Substitutions in a minibinder against an archaeal iron-molybdenum cofactor-binding protein

An arginine on a loop stood out in the target site, beside two helices that presented a mixture of aliphatic and polar side chains. The target was an iron-molybdenum cofactor-binding protein from Archaea, and the binder was a helical minibinder of 85 residues.

Target sequence: MRIIVSTINGGIDDRVNQAFGRTPTFTIVDVENEEIVDVQVVQNPGYSQPRGAGVTAAQFCIDQGAEVVIAGHFGPNSYGVLQTAGIRMVSAPPTMTVREAVEAFLRGELQGAVTSPGRHGGSHGRGMGRGMGGR

Starting binder sequence: SPEAEAFRRELEELEREFRRAGPGEYAEILRRAESLNERAIRAAVRMALAGNPAYAEARRIIASLLEDPLDLLLDELEEEIRRHQ

A model of the two together, with the target as the first chain:
Amino acid sequence: MRIIVSTINGGIDDRVNQAFGRTPTFTIVDVENEEIVDVQVVQNPGYSQPRGAGVTAAQFCIDQGAEVVIAGHFGPNSYGVLQTAGIRMVSAPPTMTVREAVEAFLRGELQGAVTSPGRHGGSHGRGMGRGMGGR
Amino acid sequence: SPEAEAFRRELEELEREFRRAGPGEYAEILRRAESLNERAIRAAVRMALAGNPAYAEARRIIASLLEDPLDLLLDELEEEIRRHQ
Repeated sequence: MRIIVSTINGGIDDRVNQAFGRTPTFTIVDVENEEIVDVQVVQNPGYSQPRGAGVTAAQFCIDQGAEVVIAGHFGPNSYGVLQTAGIRMVSAPPTMTVREAVEAFLRGELQGAVTSPGRHGGSHGRGMGRGMGGR
Repeated sequence: SPEAEAFRRELEELEREFRRAGPGEYAEILRRAESLNERAIRAAVRMALAGNPAYAEARRIIASLLEDPLDLLLDELEEEIRRHQ
């Protein structure tokens, strides 16, 4: 299982960054038999993009073969790309380290990113939509 | 990339239609903008899964369309529909 975590400096002891699209680094954690077996730190190609940071970051997670992505928050287009790719999105608070977030996820103690910020206005009272398919 | 340029042209056409539209036309334009958004997301995912460096420019174009111009168009259309309910 490959888990990618948003980080500022990176590494297993760094804290989860709240931003996904513009996080400076990703920490890539490989898990086998519920144990951490590898940790890599890479630069996020979305960080320096003038436009499209969130989609670029999400595409990068696809390129890297991520099965799970952990951050504080996900933008609507990042969410759409990750969801369409079948990548599980998990929210973790900024007080957790990468290790803590990965271990809590493996124990089933972290929440999925179920409150996606849908297309702005998507959950407003005017259009009680059935949820946005495929976004 | 012909595909990425086709998305750009389709967005530009929707923007032109929005500028000249009356209240009864906004819902159809919104439906078409939503369809474009979904297709653009699917293309972004497909290109990333392919892992082909030849898609690098197309991926950048699609990412830039999704994050600003298309989001703005969708927001403006939803606002106009709300105003004219």

Nothing was measured in the laboratory; all structures and outcomes were computed predictions. Each mutant was compared with the parent sequence, meaning the best design up to that point.

The first mutant carried N37R in binder helix 2, where Asn37 only grazed target Asn77. The substitution was predicted to be a large improvement. Arg37 formed hydrogen bonds to target Asn77 and the backbone of target Pro76, suggesting that its length bridged a gap that asparagine could not. The binder shifted, bringing its Ala63 against target Gly52, while its Ile41 left target Thr84 and its Asp71 lost a salt bridge to target Arg119. N37R was carried forward.

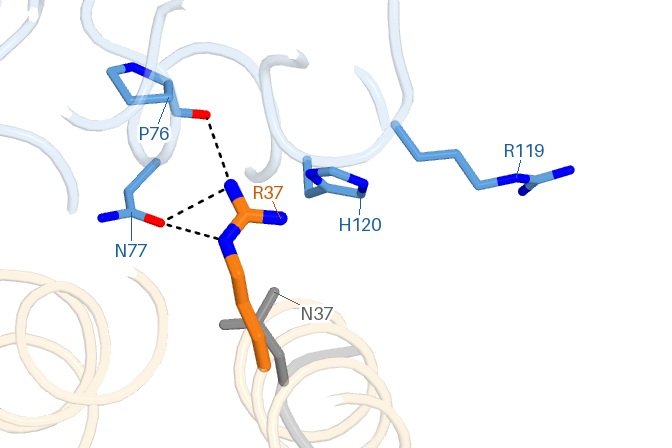
N37R with target Pro76, Asn77, Arg119 and His120, showing the old side chain in gray, the new one in orange and target residues in blue. The close-ups each come from a single predicted structure, whose polar contacts are dashed; a bond that most other predictions lack is treated as absent in the text.

V45E replaced a helix 2 valine that sat against target Ile62, Val81, Thr84 and Ala85. The computed consequence for complex formation was a large loss. The mutant could not be placed reliably on the target, probably because a carboxylate is costly to bury in such a largely nonpolar patch.

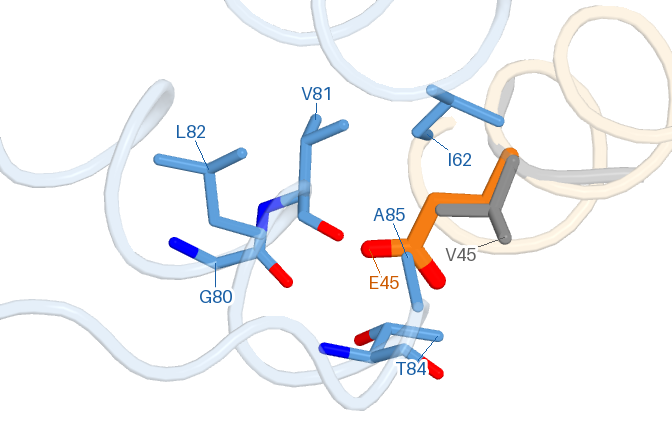
V45E overlaid on the parent pose, with target Ile62, Val81, Thr84 and Ala85.

L49I altered a helix 2 leucine that touched target Ile62. The prediction was no appreciable difference. The binder moved and Ile49 only brushed Ile62, which suggested that this contact contributed little. Leu49 was retained.

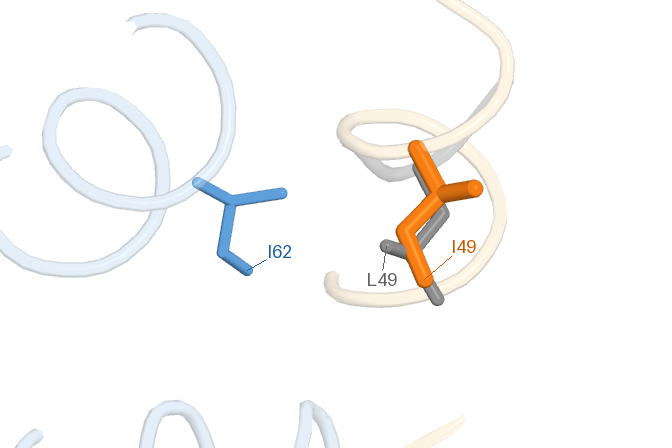
L49I beside target Ile62.

I41Y put an aromatic ring in helix 2, where Ile41 lay over target Gly80 and Val81. Introducing it was predicted to lower binding sharply. No dependable arrangement of the complex emerged. A glycine lets a neighboring helix approach closely, and tyrosine may have been too large for that spacing.

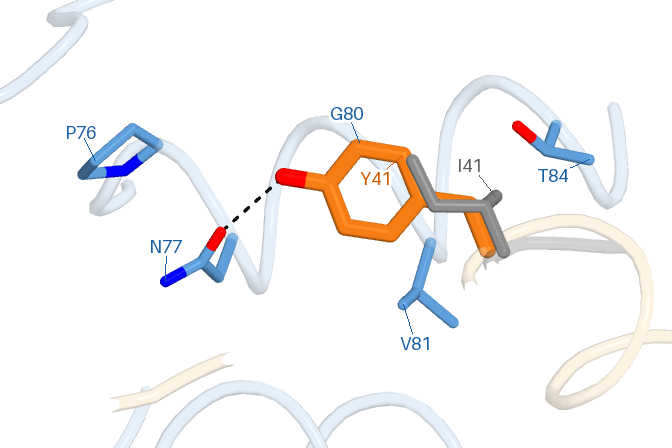
I41Y with target Asn77, Gly80, Val81 and Thr84.

L66W changed a helix 3 leucine whose side chain met target Val55 and whose backbone hydrogen-bonded to target Asn77. Computationally, this mutant bound far less favorably than the parent sequence. Its position on the target was uncertain, plausibly because the rigid indole did not fit the space that leucine had occupied.

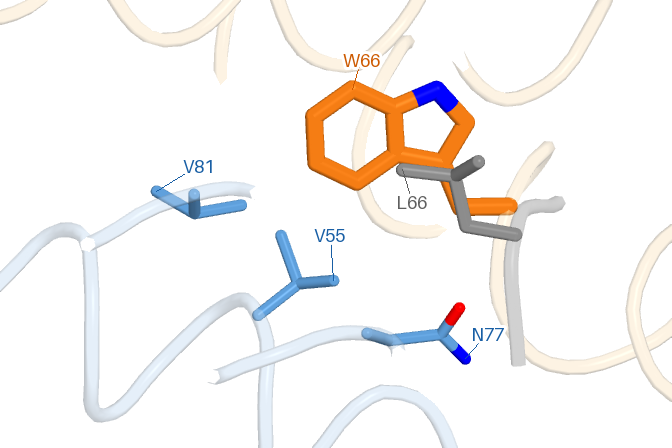
L66W with target Val55, Asn77 and Val81.

A48V enlarged a helix 2 alanine that rested against target Gln59 and Ile62. Predicted association was strongly disfavored relative to the parent sequence. Val48 touched the same residues, but the binder shifted, separating its Val45 from target Ile62 and its Ala63 from target Gly52. The added methyl groups may have disturbed the fit of the surrounding interface in this parent.

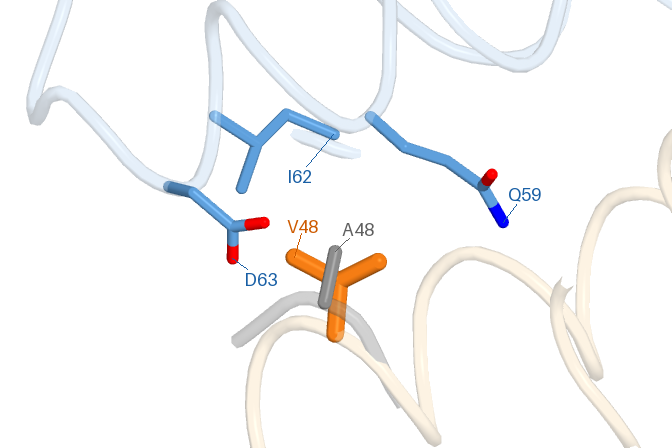
A48V with target Gln59, Ile62 and Asp63.

E67N lay in the binder loop between helices 3 and 4, where Glu67 contacted target Gly52 and hydrogen-bonded to the backbone of target Ala53. The substitution was predicted to be about neutral. In a shifted pose, Asn67 kept the Gly52 contact without the hydrogen bond, so neither that bond nor the negative charge appeared essential. Glu67 stayed in the parent sequence.

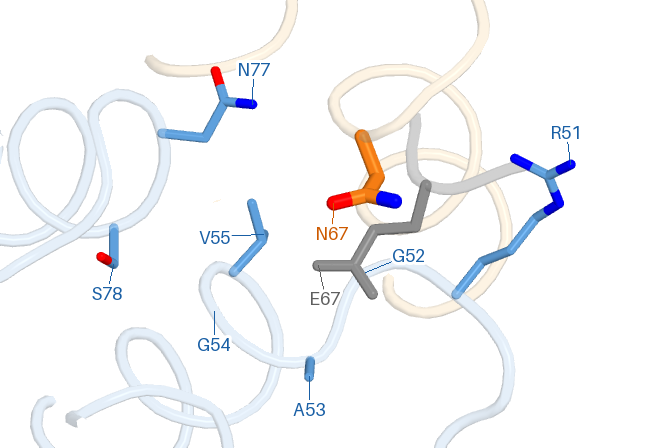
E67N with target Gly52, Ala53, Gly54, Val55 and Asn77.

I41V removed one carbon from the binder isoleucine that covered target Gly80 and Val81. The modelled effect on complex formation was a large loss. The binder settled differently, with Val41 against target Val81 and Thr84 and away from Gly80. Taken with I41Y, this suggested a narrow requirement for size and shape, which isoleucine met.

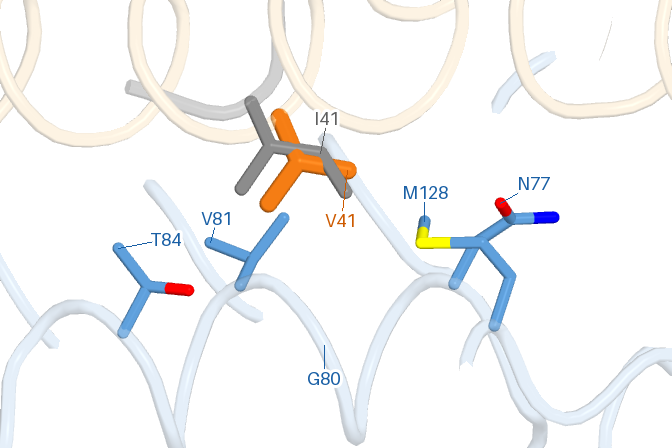
I41V with target Asn77, Gly80, Val81 and Thr84.

V45G removed the binder side chain that contacted target Ile62, Val81, Thr84 and Ala85. The computed verdict was much worse. No well-defined complex was obtained. Glycine would leave the nonpolar patch unfilled and could also destabilize helix 2, and either effect might have accounted for the result.

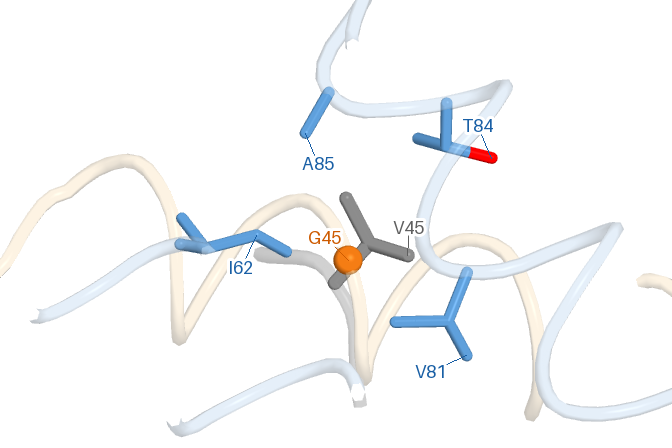
V45G with target Ile62, Val81, Thr84 and Ala85.

L66Y placed a phenol ring where binder Leu66 leaned on target Val55 and made its backbone hydrogen bond to target Asn77. The substitution was predicted to reduce binding severely. As with tryptophan, the binding geometry was unresolved, suggesting that this position suited a compact aliphatic side chain better than a large, flat ring.

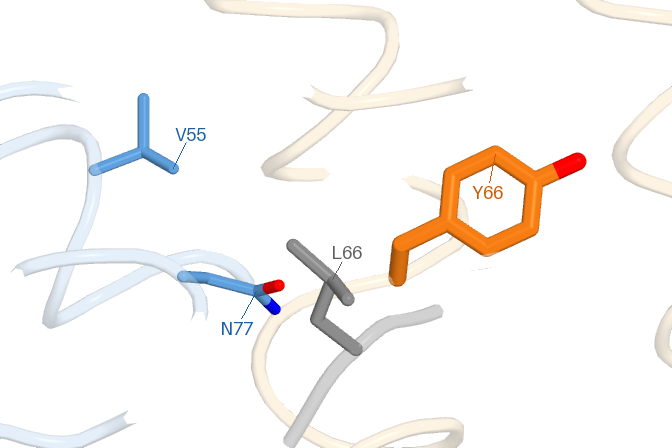
L66Y with target Val55 and Asn77.

S64L replaced a helix 3 serine that made only glancing contact with target Arg51 and Gly52. In the computed comparison, the mutant bound less favorably than the parent sequence. Leu64 lay against Arg51, but binder Ala63 lost its contact with Gly52. A larger nonpolar group beside this polar loop apparently cost more than its new contact returned.

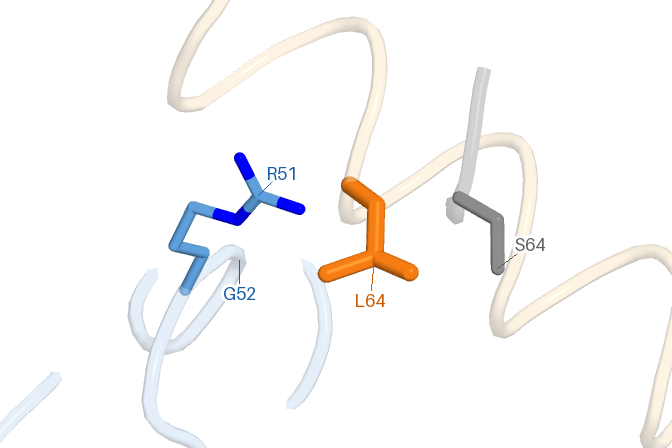
S64L with target Arg51 and Gly52.

A44K introduced a long, charged side chain in helix 2, where the backbone of Ala44 hydrogen-bonded to target Gln59. Modelled association was heavily disfavored relative to the parent sequence. The mutant had no trustworthy placement. Because the binder backbone ran so close to the target here, there was probably little room to accommodate or solvate a lysine.

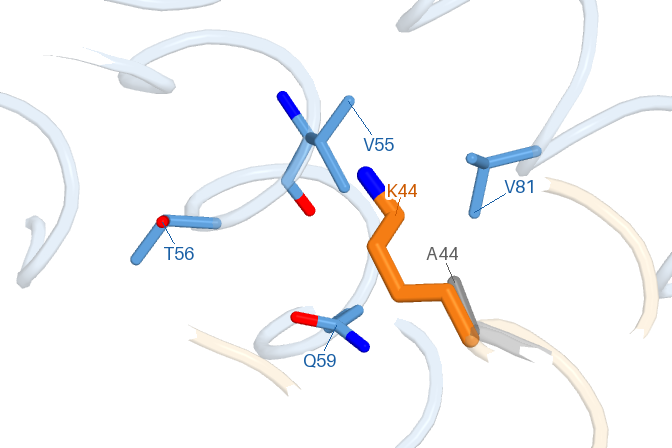
A44K overlaid on the parent pose, with target Val55, Thr56, Gln59 and Val81.

E67V exchanged the binder glutamate that met target Gly52 and the Ala53 backbone for a branched, nonpolar residue. It was predicted to be a major setback. The complex could not be modelled with confidence. Since asparagine had been tolerated, loss of charge was an unlikely sole cause; valine may have strained the loop or set a nonpolar group against exposed backbone amides of the target.

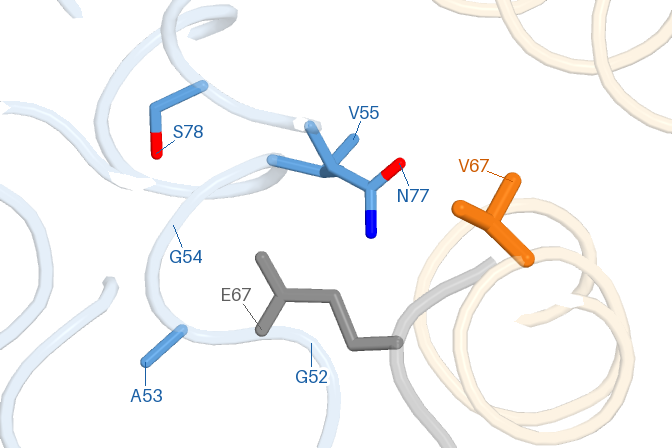
E67V overlaid on the parent pose, with target Gly52, Ala53, Gly54 and Val55.

V45M put a longer, flexible side chain in place of the binder valine nestled among target Ile62, Val81, Thr84 and Ala85. The predicted result was a large drop in complex formation. No reliable pose was found. Methionine is also hydrophobic, so the patch appeared to select for shape as well as nonpolar character.

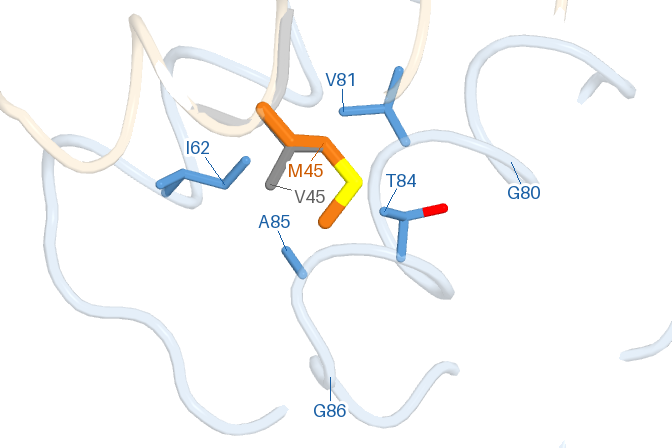
V45M overlaid on the parent pose, with target Ile62, Val81, Thr84 and Ala85.

V45Y presented an aromatic ring to the same target residues that Val45 had touched. The prediction was much worse than for the parent sequence. The placement was again uncertain, and the likeliest explanation was that tyrosine overfilled a space suited to valine.

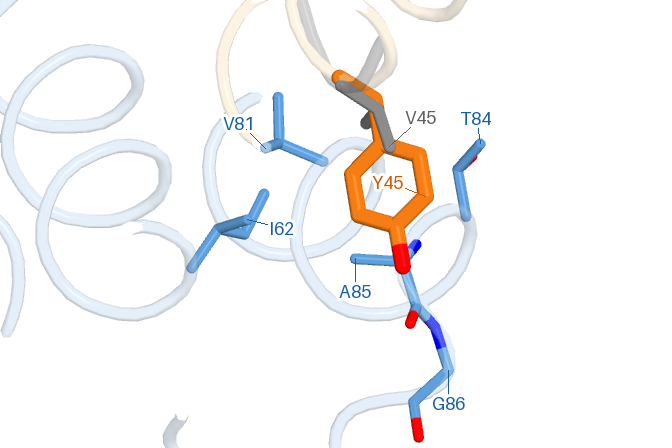
V45Y overlaid on the parent pose, with target Ile62, Val81, Thr84, Ala85 and Gly86.

D68G removed the side chain of a binder loop aspartate that lay against target Arg51. Introducing it was predicted to raise binding substantially. Gly68 itself scarcely reached Arg51, but the pose shifted, and the neighboring Glu67 now hydrogen-bonded to the backbone of target Ala53, Gly54 and Val55 and also touched target Asn77. Glycine permits backbone angles that other residues disfavor, and it may have let the loop seat Glu67 at the start of the target helix, where free amide groups suit a carboxylate. D68G joined N37R in the parent sequence.

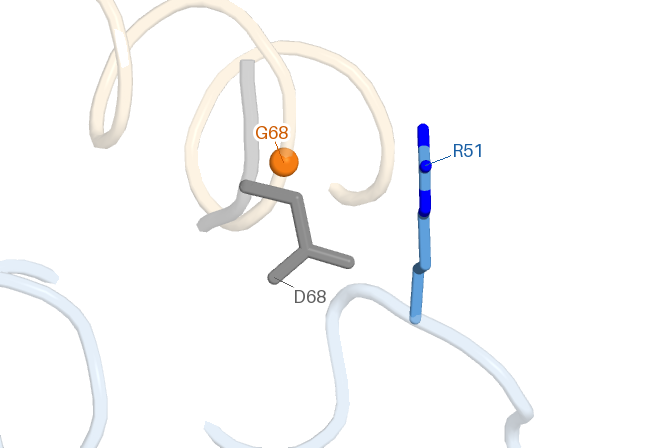
D68G beside target Arg51.

A48T placed a branched, hydroxyl-bearing residue where binder Ala48 met target Gln59 and Ile62. Computationally, the mutant bound comparably to the new parent sequence. Thr48 kept both partners as the binder shifted. Binder Ala44 lost its hydrogen bond to Gln59, binder Val45 parted from Ile62, and binder Arg37 approached the like charge of target Arg119. Binder Glu78 gained packing and a hydrogen bond with target His120, which may have compensated. The contrast with the similarly sized valine could have reflected either the hydroxyl or the different parent. Ala48 was retained.

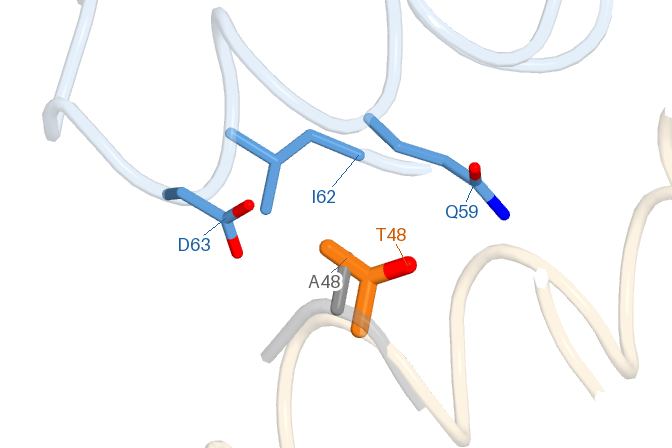
A48T with target Gln59, Ile62 and Asp63.

E67D shortened the binder glutamate that touched target Gly52, Gly54, Val55 and Asn77 and bonded to the target backbone from Ala53 to Val55. Predicted association was on par with the parent sequence. After a shift in pose, Asp67 kept the hydrogen bonds to Gly54 and Val55 and exchanged the Ala53 bond for one to Asn77, which binder Leu66 now also packed against. The shorter carboxylate seemed to serve much the same role, and the substitution was not carried forward.

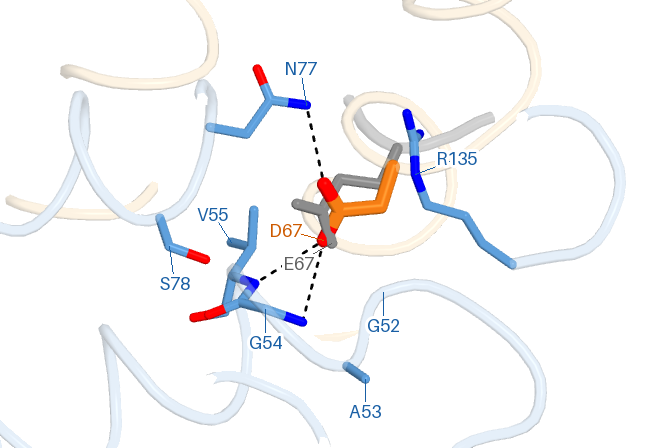
E67D with target Gly52, Ala53, Gly54, Val55 and Asn77.

The best design overall combined N37R and D68G. It was predicted to bind far better than the starting binder, and its interface was modelled with confidence.

Final binder sequence: SPEAEAFRRELEELEREFRRAGPGEYAEILRRAESLRERAIRAAVRMALAGNPAYAEARRIIASLLEGPLDLLLDELEEEIRRHQ

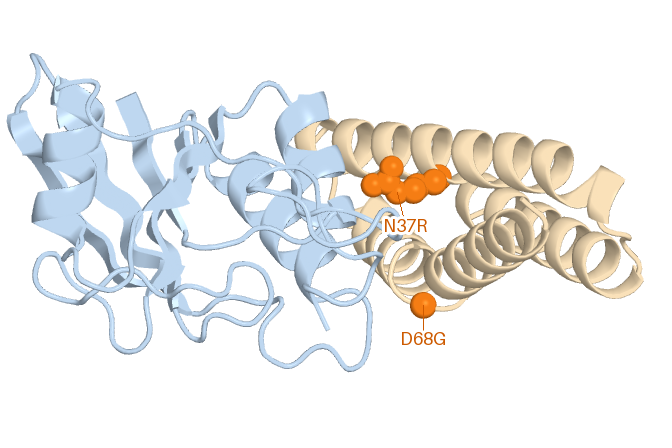
The whole final complex, with the target in pale blue, the binder in pale orange and the substitutions N37R and D68G as orange spheres.

The predictions favored a closely fitted core of small and aliphatic binder residues: Val45 in the patch formed by target Ile62, Val81, Thr84 and Ala85, Ile41 over target Gly80 and Val81, and Leu66 against target Val55. Alanine suited binder positions 44 and 48 near target Gln59, although threonine was tolerated at 48 alongside D68G. Position 49 accepted leucine or isoleucine.

Around that core, the predictions favored polar groups able to reach the target backbone. These were an arginine at binder position 37, directed at target Pro76 and Asn77, and a polar residue at 67, where aspartate and asparagine each matched glutamate. Glycine was preferred to aspartate at 68. The salt bridge from binder Arg59 to target Asp63 and the hydrogen bond from binder Asp71 to target Asn77 were also present, but their contributions were untested. The predictions argued against aromatic rings at binder positions 41, 45 and 66, smaller residues at 41 or 45, glutamate or methionine at 45, lysine at 44, valine at 48 or 67, and leucine at 64.